# Fitting a nanobody to a glycoside hydrolase surface

How can one binder satisfy a surface that is both greasy and polar? The target here is a putative glycoside hydrolase from Brevundimonas, possibly a single domain of it. The site sets exposed phenylalanine and proline rings among charged and hydrogen-bonding side chains, so covering the rings also means displacing water from their polar neighbors.

Target sequence: GQESARALTFSQGGGQAMIVAQPVDLTRQSNGEMAIAFRYRVDARAEGPVFLTLGAGSVDISGLIGAAPVGEWRTLKVRLSCLRDRGADIAAVDQPWGLRTNADFAVTVEDIRLASNEGDAVCPTQ

Starting nanobody (VHH): QVQLVESGGGLVQVGGSLRLSCVVSGSISNIDSMGWYRQAPGKRREMVADIVSSGRTYYAGSVKGRFTISRDNAKKTSYLQMNNVKPEDTGVYYCRLLTIRGYWGQGTQVTVSS

Predicted starting complex, target first:
Amino acid sequence: GQESARALTFSQGGGQAMIVAQPVDLTRQSNGEMAIAFRYRVDARAEGPVFLTLGAGSVDISGLIGAAPVGEWRTLKVRLSCLRDRGADIAAVDQPWGLRTNADFAVTVEDIRLASNEGDAVCPTQ
Amino acid sequence: QVQLVESGGGLVQVGGSLRLSCVVSGSISNIDSMGWYRQAPGKRREMVADIVSSGRTYYAGSVKGRFTISRDNAKKTSYLQMNNVKPEDTGVYYCRLLTIRGYWGQGTQVTVSS
């Protein structure tokens, strides 16, 4: 069946939300320029930084989140190599997607998947 | 193994200034952001300011324009410059690291008196 949208609300100093799964080795995928892709809709703006996570790996997506109009769906693809280079244990991924923030924030997400980089995957700058 | 040590708290007059420091020690290589929180007696802990490794800053509306956060990545230190302090700024100020594990300091008291 098709994946449903999930509303995420972070309050009282932020938090994290993540998928927990059986460990999988994504080394080949990270060398092959695969990306973590998802659709998102900002429901209330973050008043602090927002990080996309893959296990212990994290990338700062605050600029992208801040540029998205509230209520509009957007798609984000982040290269696995970016997360690998920023702390992910790519050989044993058991948290293949997550968000972490220090602030109040609300976002709805859907369609979380591995995707090919077709010229549209990014590695947000530090 | 990771320790956060806040310093610089104390008594300050309304309208005065104070600078808080948070030094991170121990083995930690990926610090996504360094933040300052505060808690007044009987109130929830609230975010005051945050700074990410790239230097981008975030502030609570109640302190914007009065407080400035900065960080020294080489020293693993964040600073909170508190200017034009008000009675409502009174509370315990905590340093926090945003990582996969949440790390908090023990806190430093700031008391604003008239």

All structures and binding outcomes here come from computation, and none from measurement. Residues are numbered sequentially along each chain, not by an antibody scheme.

At the start, the binder's CDR1 and CDR2 loops cover the target's Pro49 and Phe51, while its CDR3 residue Leu98 rests against target Phe51, Arg100, Thr101 and Asn102. Each design is made from the baseline, the best sequence so far, and compared with it.

## Design 1: V52Y

V52Y gives a predicted loss. The binder's Val52, in CDR2, packs against the target's Pro49 and Phe51, but with tyrosine there the nanobody cannot be placed reliably. A compact, branched side chain probably suits the space beside those rings better than a long aromatic one.

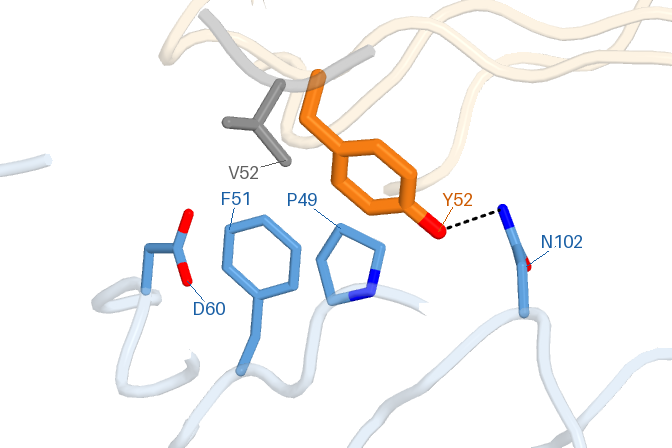
V52Y is shown with the old side chain in gray, the new one in orange, and target residues Pro49, Phe51, Asp60 and Asn102 in blue. Only one of the repeated predictions is pictured each time, with dashes for its possible hydrogen bonds; some don't hold up in repeat predictions, and the text doesn't count them.

## Design 2: R56K

R56K comes out level in the prediction. The binder's Arg56, in CDR2, only grazes the target's Ser62 and Gly63, and lysine makes no lasting contact. Elsewhere, binder Asp50 gains packing against target Asn102. Exchanging positive side chains at this edge seems to matter little, and arginine stays.

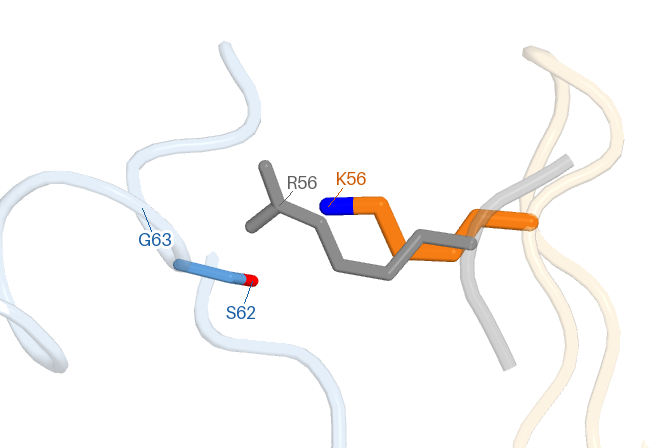
R56K is shown near target Ser62 and Gly63.

## Design 3: T99Y

With T99Y, predicted binding is about the same. In CDR3, the binder's Thr99 just brushes the target's Arg100, while Tyr99 hydrogen-bonds to it through the binder's backbone. That bond does not use the new ring and brings no net benefit, so the mutation is not kept.

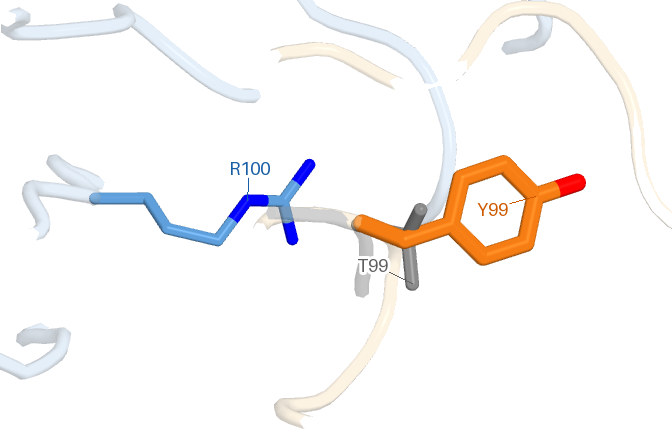
T99Y is shown beside target Arg100.

## Design 4: T99V

T99V comes out behind in the prediction. Valine is close to threonine in shape but has a methyl in place of the hydroxyl, and the variant finds no dependable binding position. Polarity may matter here, although the faint contact between binder Thr99 and target Arg100 does not explain the loss.

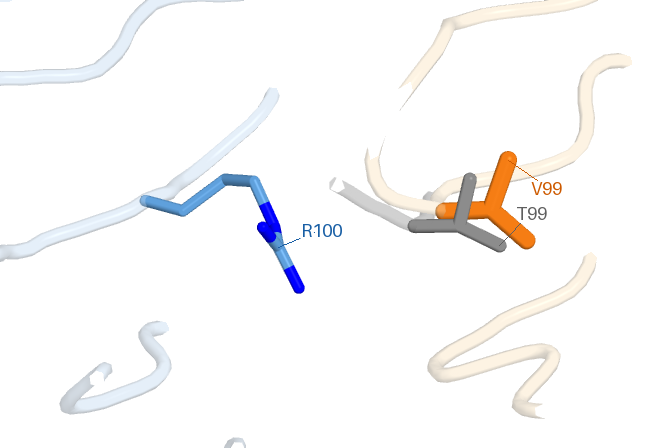
T99V is shown next to target Arg100.

## Design 5: D32F

The result for D32F is a predicted loss. The binder's Asp32, in CDR1, packs on the target's Phe51, hydrogen-bonds to its Ser58 and forms a salt bridge with its Arg100. With phenylalanine, the modelled complex is uncertain. The ring might seem a natural partner for Phe51, but it adds bulk and cannot supply those polar interactions.

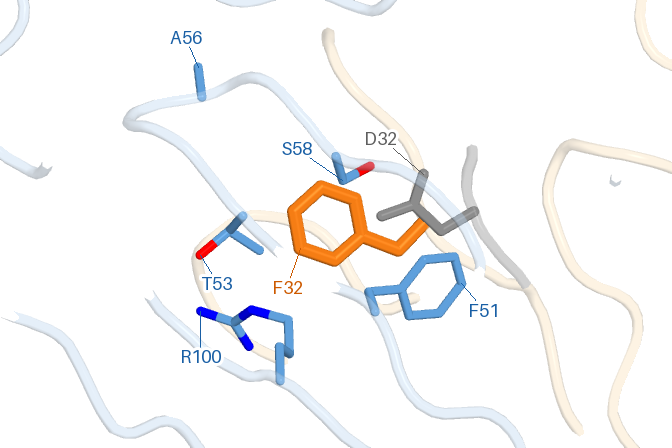
D32F is shown among target Phe51, Thr53, Ala56, Ser58 and Arg100.

## Design 6: T99F

T99F falls behind the baseline in the prediction. The light touch of binder Thr99 on target Arg100 gives way to a complex with no well-defined arrangement. Threonine and tyrosine, both tolerated here, carry a hydroxyl that valine and phenylalanine lack. This suggests a preference for some polarity, though no contact identifies a partner for the hydroxyl.

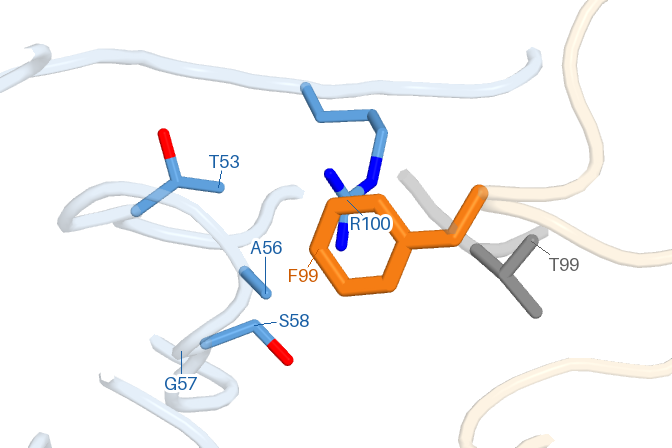
T99F, laid onto the earlier design's pose, is shown with target Thr53, Ala56, Gly57, Ser58 and Arg100.

## Design 7: V52N

For V52N, the prediction is a loss. Asparagine puts a polar amide where the binder's valine meets the target's Pro49 and Phe51, and no trustworthy docking emerges. Taken with the tyrosine result, this suggests that the position needs both modest size and a nonpolar surface.

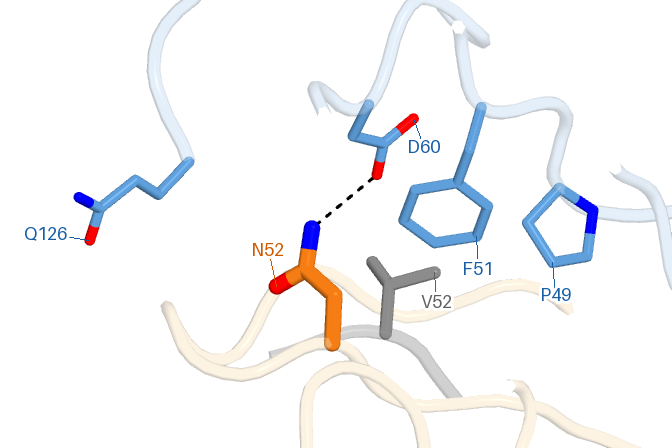
V52N is shown with target Pro49, Phe51, Asp60 and Gln126.

## Design 8: D32N

D32N brings a large predicted gain and becomes the baseline. Like aspartate, the binder's Asn32 packs on the target's Phe51 and hydrogen-bonds to its Ser58, but the salt bridge to target Arg100 becomes a hydrogen bond. Binder Ser54 also loses its packing on target Gln126.

Why might giving up a salt bridge help? Stripping water from a charge is costly, and a neutral amide of similar shape may sit more easily against a hydrophobic ring while still making hydrogen bonds.

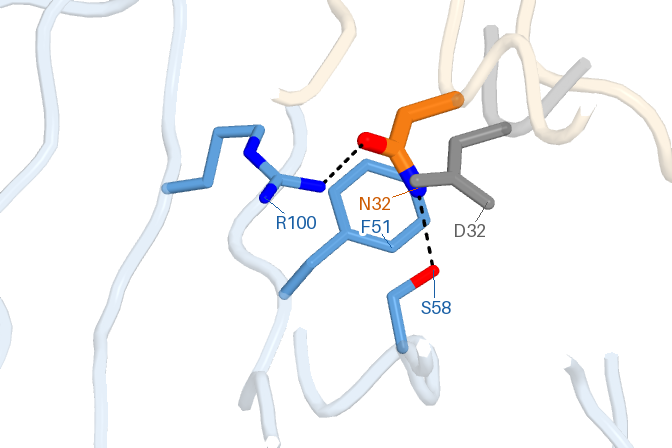
D32N is shown with target Phe51, Ser58 and Arg100.

## Design 9: Y58W

A predicted loss follows Y58W. The binder's Tyr58, in CDR2, lies on the target's Gly48 and Pro49, and tryptophan extends that packing to Glu47 and Ser62. However, binder Val52 loses contact with target Phe51. Also gone are two interactions of the current baseline: binder Arg56's salt bridge to target Asp60, and binder Thr99's backbone hydrogen bond to target Arg100. The larger ring appears to win local contact at the expense of the wider fit.

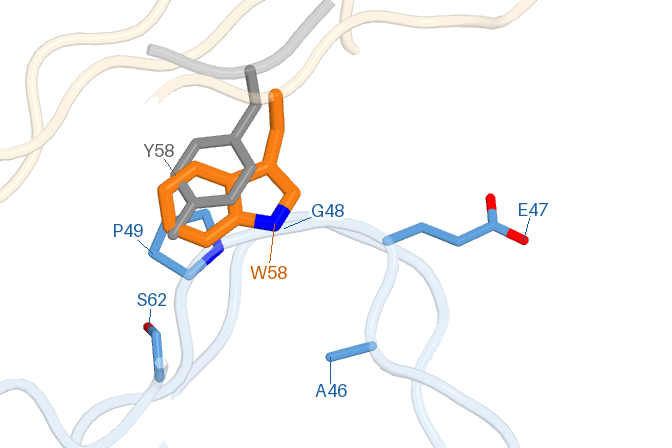
Y58W is shown with target Ala46, Glu47, Gly48, Pro49 and Ser62.

## Design 10: I100F

I100F comes out far behind in the prediction. In the baseline, the binder's Ile100, in CDR3, packs against the target's Arg100 and makes a backbone hydrogen bond to its Gln16. The phenylalanine variant has no convincing placement. Both residues are hydrophobic, so shape is the likelier problem: a rigid ring may not fit where the branched chain does.

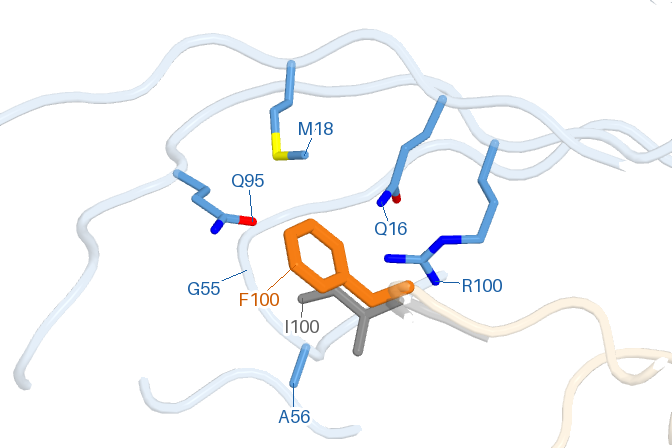
I100F, overlaid on the earlier design's pose, is shown with target Gln16, Met18, Gly55, Ala56, Gln95 and Arg100.

## Design 11: Y58F

Y58F comes out ahead in the prediction and joins D32N in the baseline. The binder's Phe58 keeps the packing on target Gly48 and Pro49. Tyrosine's hydroxyl seems dispensable, since its starting hydrogen bond to target Ser62 is already absent after D32N. A plain ring may suit this flat, largely nonpolar patch better.

Other contacts shift too. Binder Asn32 trades its hydrogen bond to target Ser58 for one to Gln126, and binder Ser53 now packs on Gln126. The framework's Tyr37 moves its hydrogen bond from the backbone of target Asn102 to the side chain.

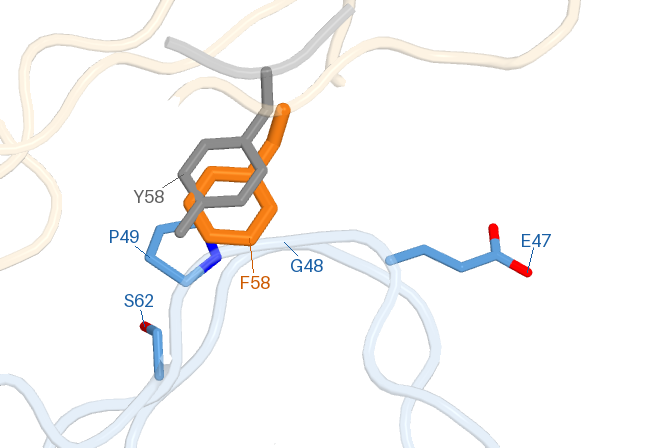
Y58F is shown with target Glu47, Gly48, Pro49 and Ser62.

## Design 12: S53G

S53G produces a large predicted loss. The binder's Ser53, in CDR2, rests on the target's Gln126, and with glycine the docking becomes unreliable. Glycine removes the contacting side chain and frees the backbone, so it may loosen the loop that also carries binder Val52.

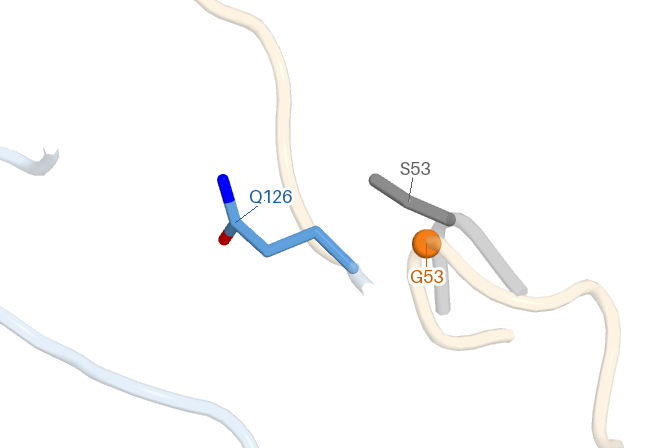
S53G, placed on the earlier design's pose, is shown beside target Gln126.

## Design 13: F58R

The prediction puts F58R far behind the baseline. Where the binder's phenylalanine covers target Gly48 and Pro49, arginine leaves the complex poorly defined. A flexible, charged chain is probably a poor substitute for a flat ring here. Of the side chains tried, the smallest and least polar aromatic fares best.

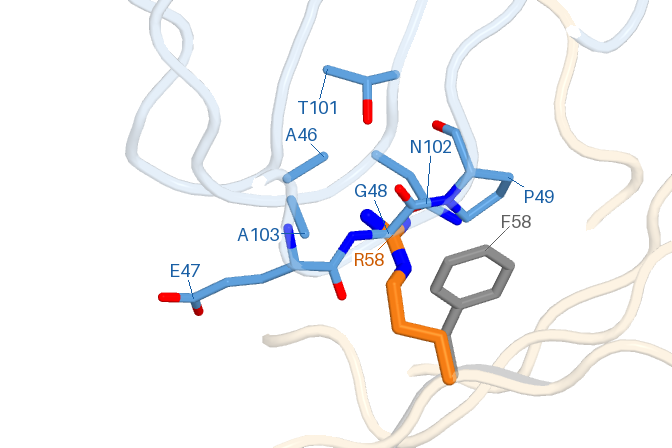
F58R, superposed on the earlier design's pose, is shown with target Ala46, Glu47, Gly48, Pro49, Thr101, Asn102 and Ala103.

## Design 14: S54Q

S54Q registers a predicted loss. The binder's Ser54, in CDR2, scarcely reaches the target's Gln126, whereas glutamine packs on both Thr125 and Gln126. Meanwhile, binder Ser53 loses its own contact with Gln126. The longer side chain may simply displace its neighbor at the end of the target chain.

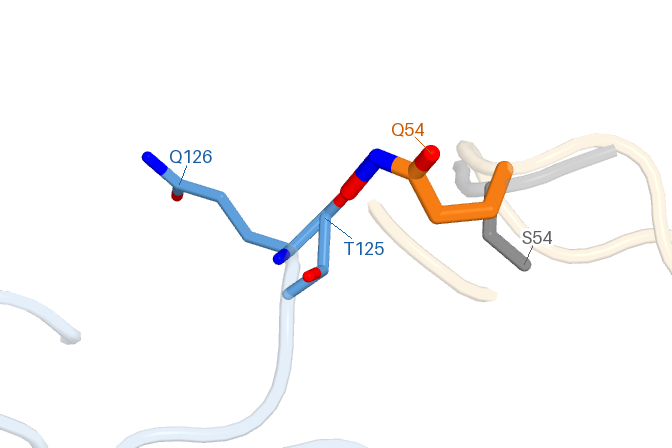
S54Q is shown with target Thr125 and Gln126.

## Design 15: R101N

With R101N comes a large predicted loss. The binder's Arg101, in CDR3, packs against the target's Arg100 despite their like charges, and the asparagine variant settles into no clear position. Removing the repulsion might look helpful, but arginines can lie against each other, and a short amide probably cannot replace that packing.

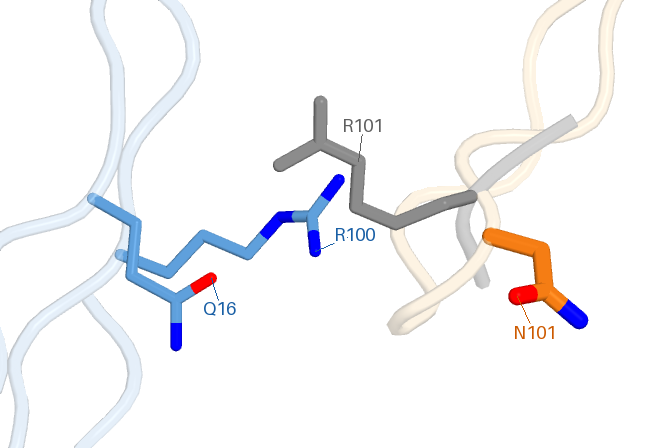
R101N, laid onto the earlier design's pose, is shown with target Gln16 and Arg100.

## Design 16: D50E

D50E trails far behind in the prediction. The binder's Asp50, in CDR2, packs on target Pro49 and hydrogen-bonds to target Asn102. Glutamate keeps the charge, yet no credible complex results. Its extra methylene may push the carboxylate beyond its partner or crowd the interface.

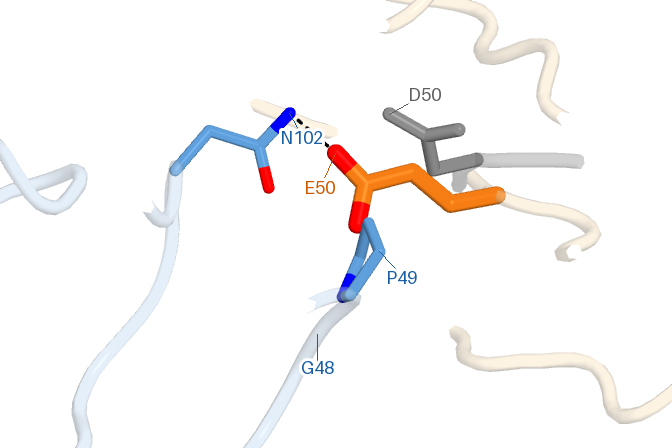
D50E is shown with target Gly48, Pro49 and Asn102.

## Design 17: N32L

N32L leads to a large predicted loss. The binder's Leu32 still packs on target Phe51 and now touches Ser58, but cannot make asparagine's hydrogen bond to Gln126. Nearby, binder Ser33 gives up Phe51 for a hydrogen bond to target Asn102, and binder Ser54 gains packing on Gln126. Binder Tyr37 loses its packing on Asn102, and its hydrogen bond returns to that residue's backbone. Together with the phenylalanine and aspartate results, this suggests that position 32 prefers a polar but uncharged side chain.

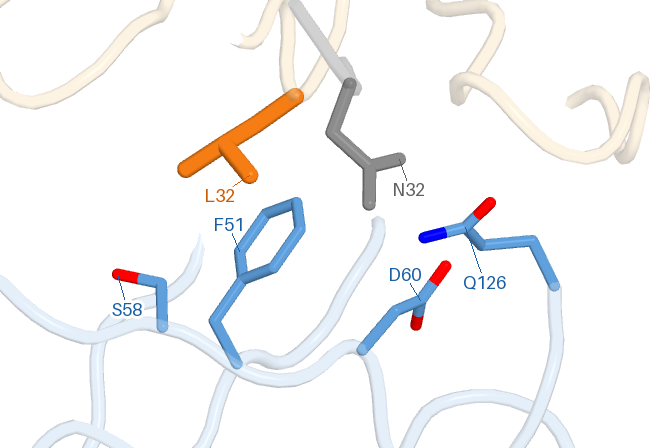
N32L is shown with target Phe51, Ser58, Asp60 and Gln126.

## The resulting nanobody

The best overall is design 11, carrying D32N + Y58F. It comes out far ahead of the start in the prediction, although confidence in its modelled interface is only moderate.

Final sequence: QVQLVESGGGLVQVGGSLRLSCVVSGSISNINSMGWYRQAPGKRREMVADIVSSGRTFYAGSVKGRFTISRDNAKKTSYLQMNNVKPEDTGVYYCRLLTIRGYWGQGTQVTVSS

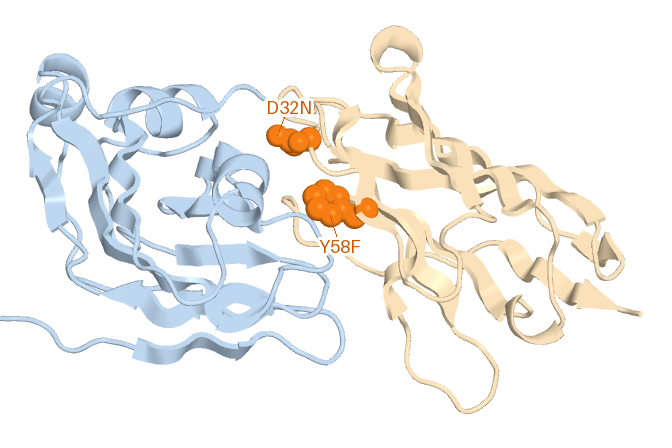
The final complex is shown with the target in pale blue, the binder in pale orange, and the side chains that differ from the start as orange spheres.

## What this target wants from a binder

The predictions favor compact, nonpolar cover for the target's Gly48, Pro49 and Phe51, supplied by binder Val52 and a plain aromatic ring at position 58. Beside target Phe51, they favor a small neutral amide at binder position 32 over an acid or a hydrophobe. Around target Asn102, they favor the short Asp50, accompanied by the framework's Tyr37 and Met47.

In CDR3, Leu98 spans target Phe51 and Arg100 through Asn102. Like Tyr37 and Met47, it is never mutated, so its role is inferred from contacts alone. The predictions favor keeping a hydroxyl-bearing residue at 99, isoleucine at 100 and arginine at 101, along with the CDR2 serines near target Gln126.

They disfavor extra bulk at binder positions 50, 52, 54, 58 and 100, glycine at 53, an amide at 52 and a positive charge at 58. On this surface, a new contact is worth pursuing only when the modelled fit of its neighbors survives.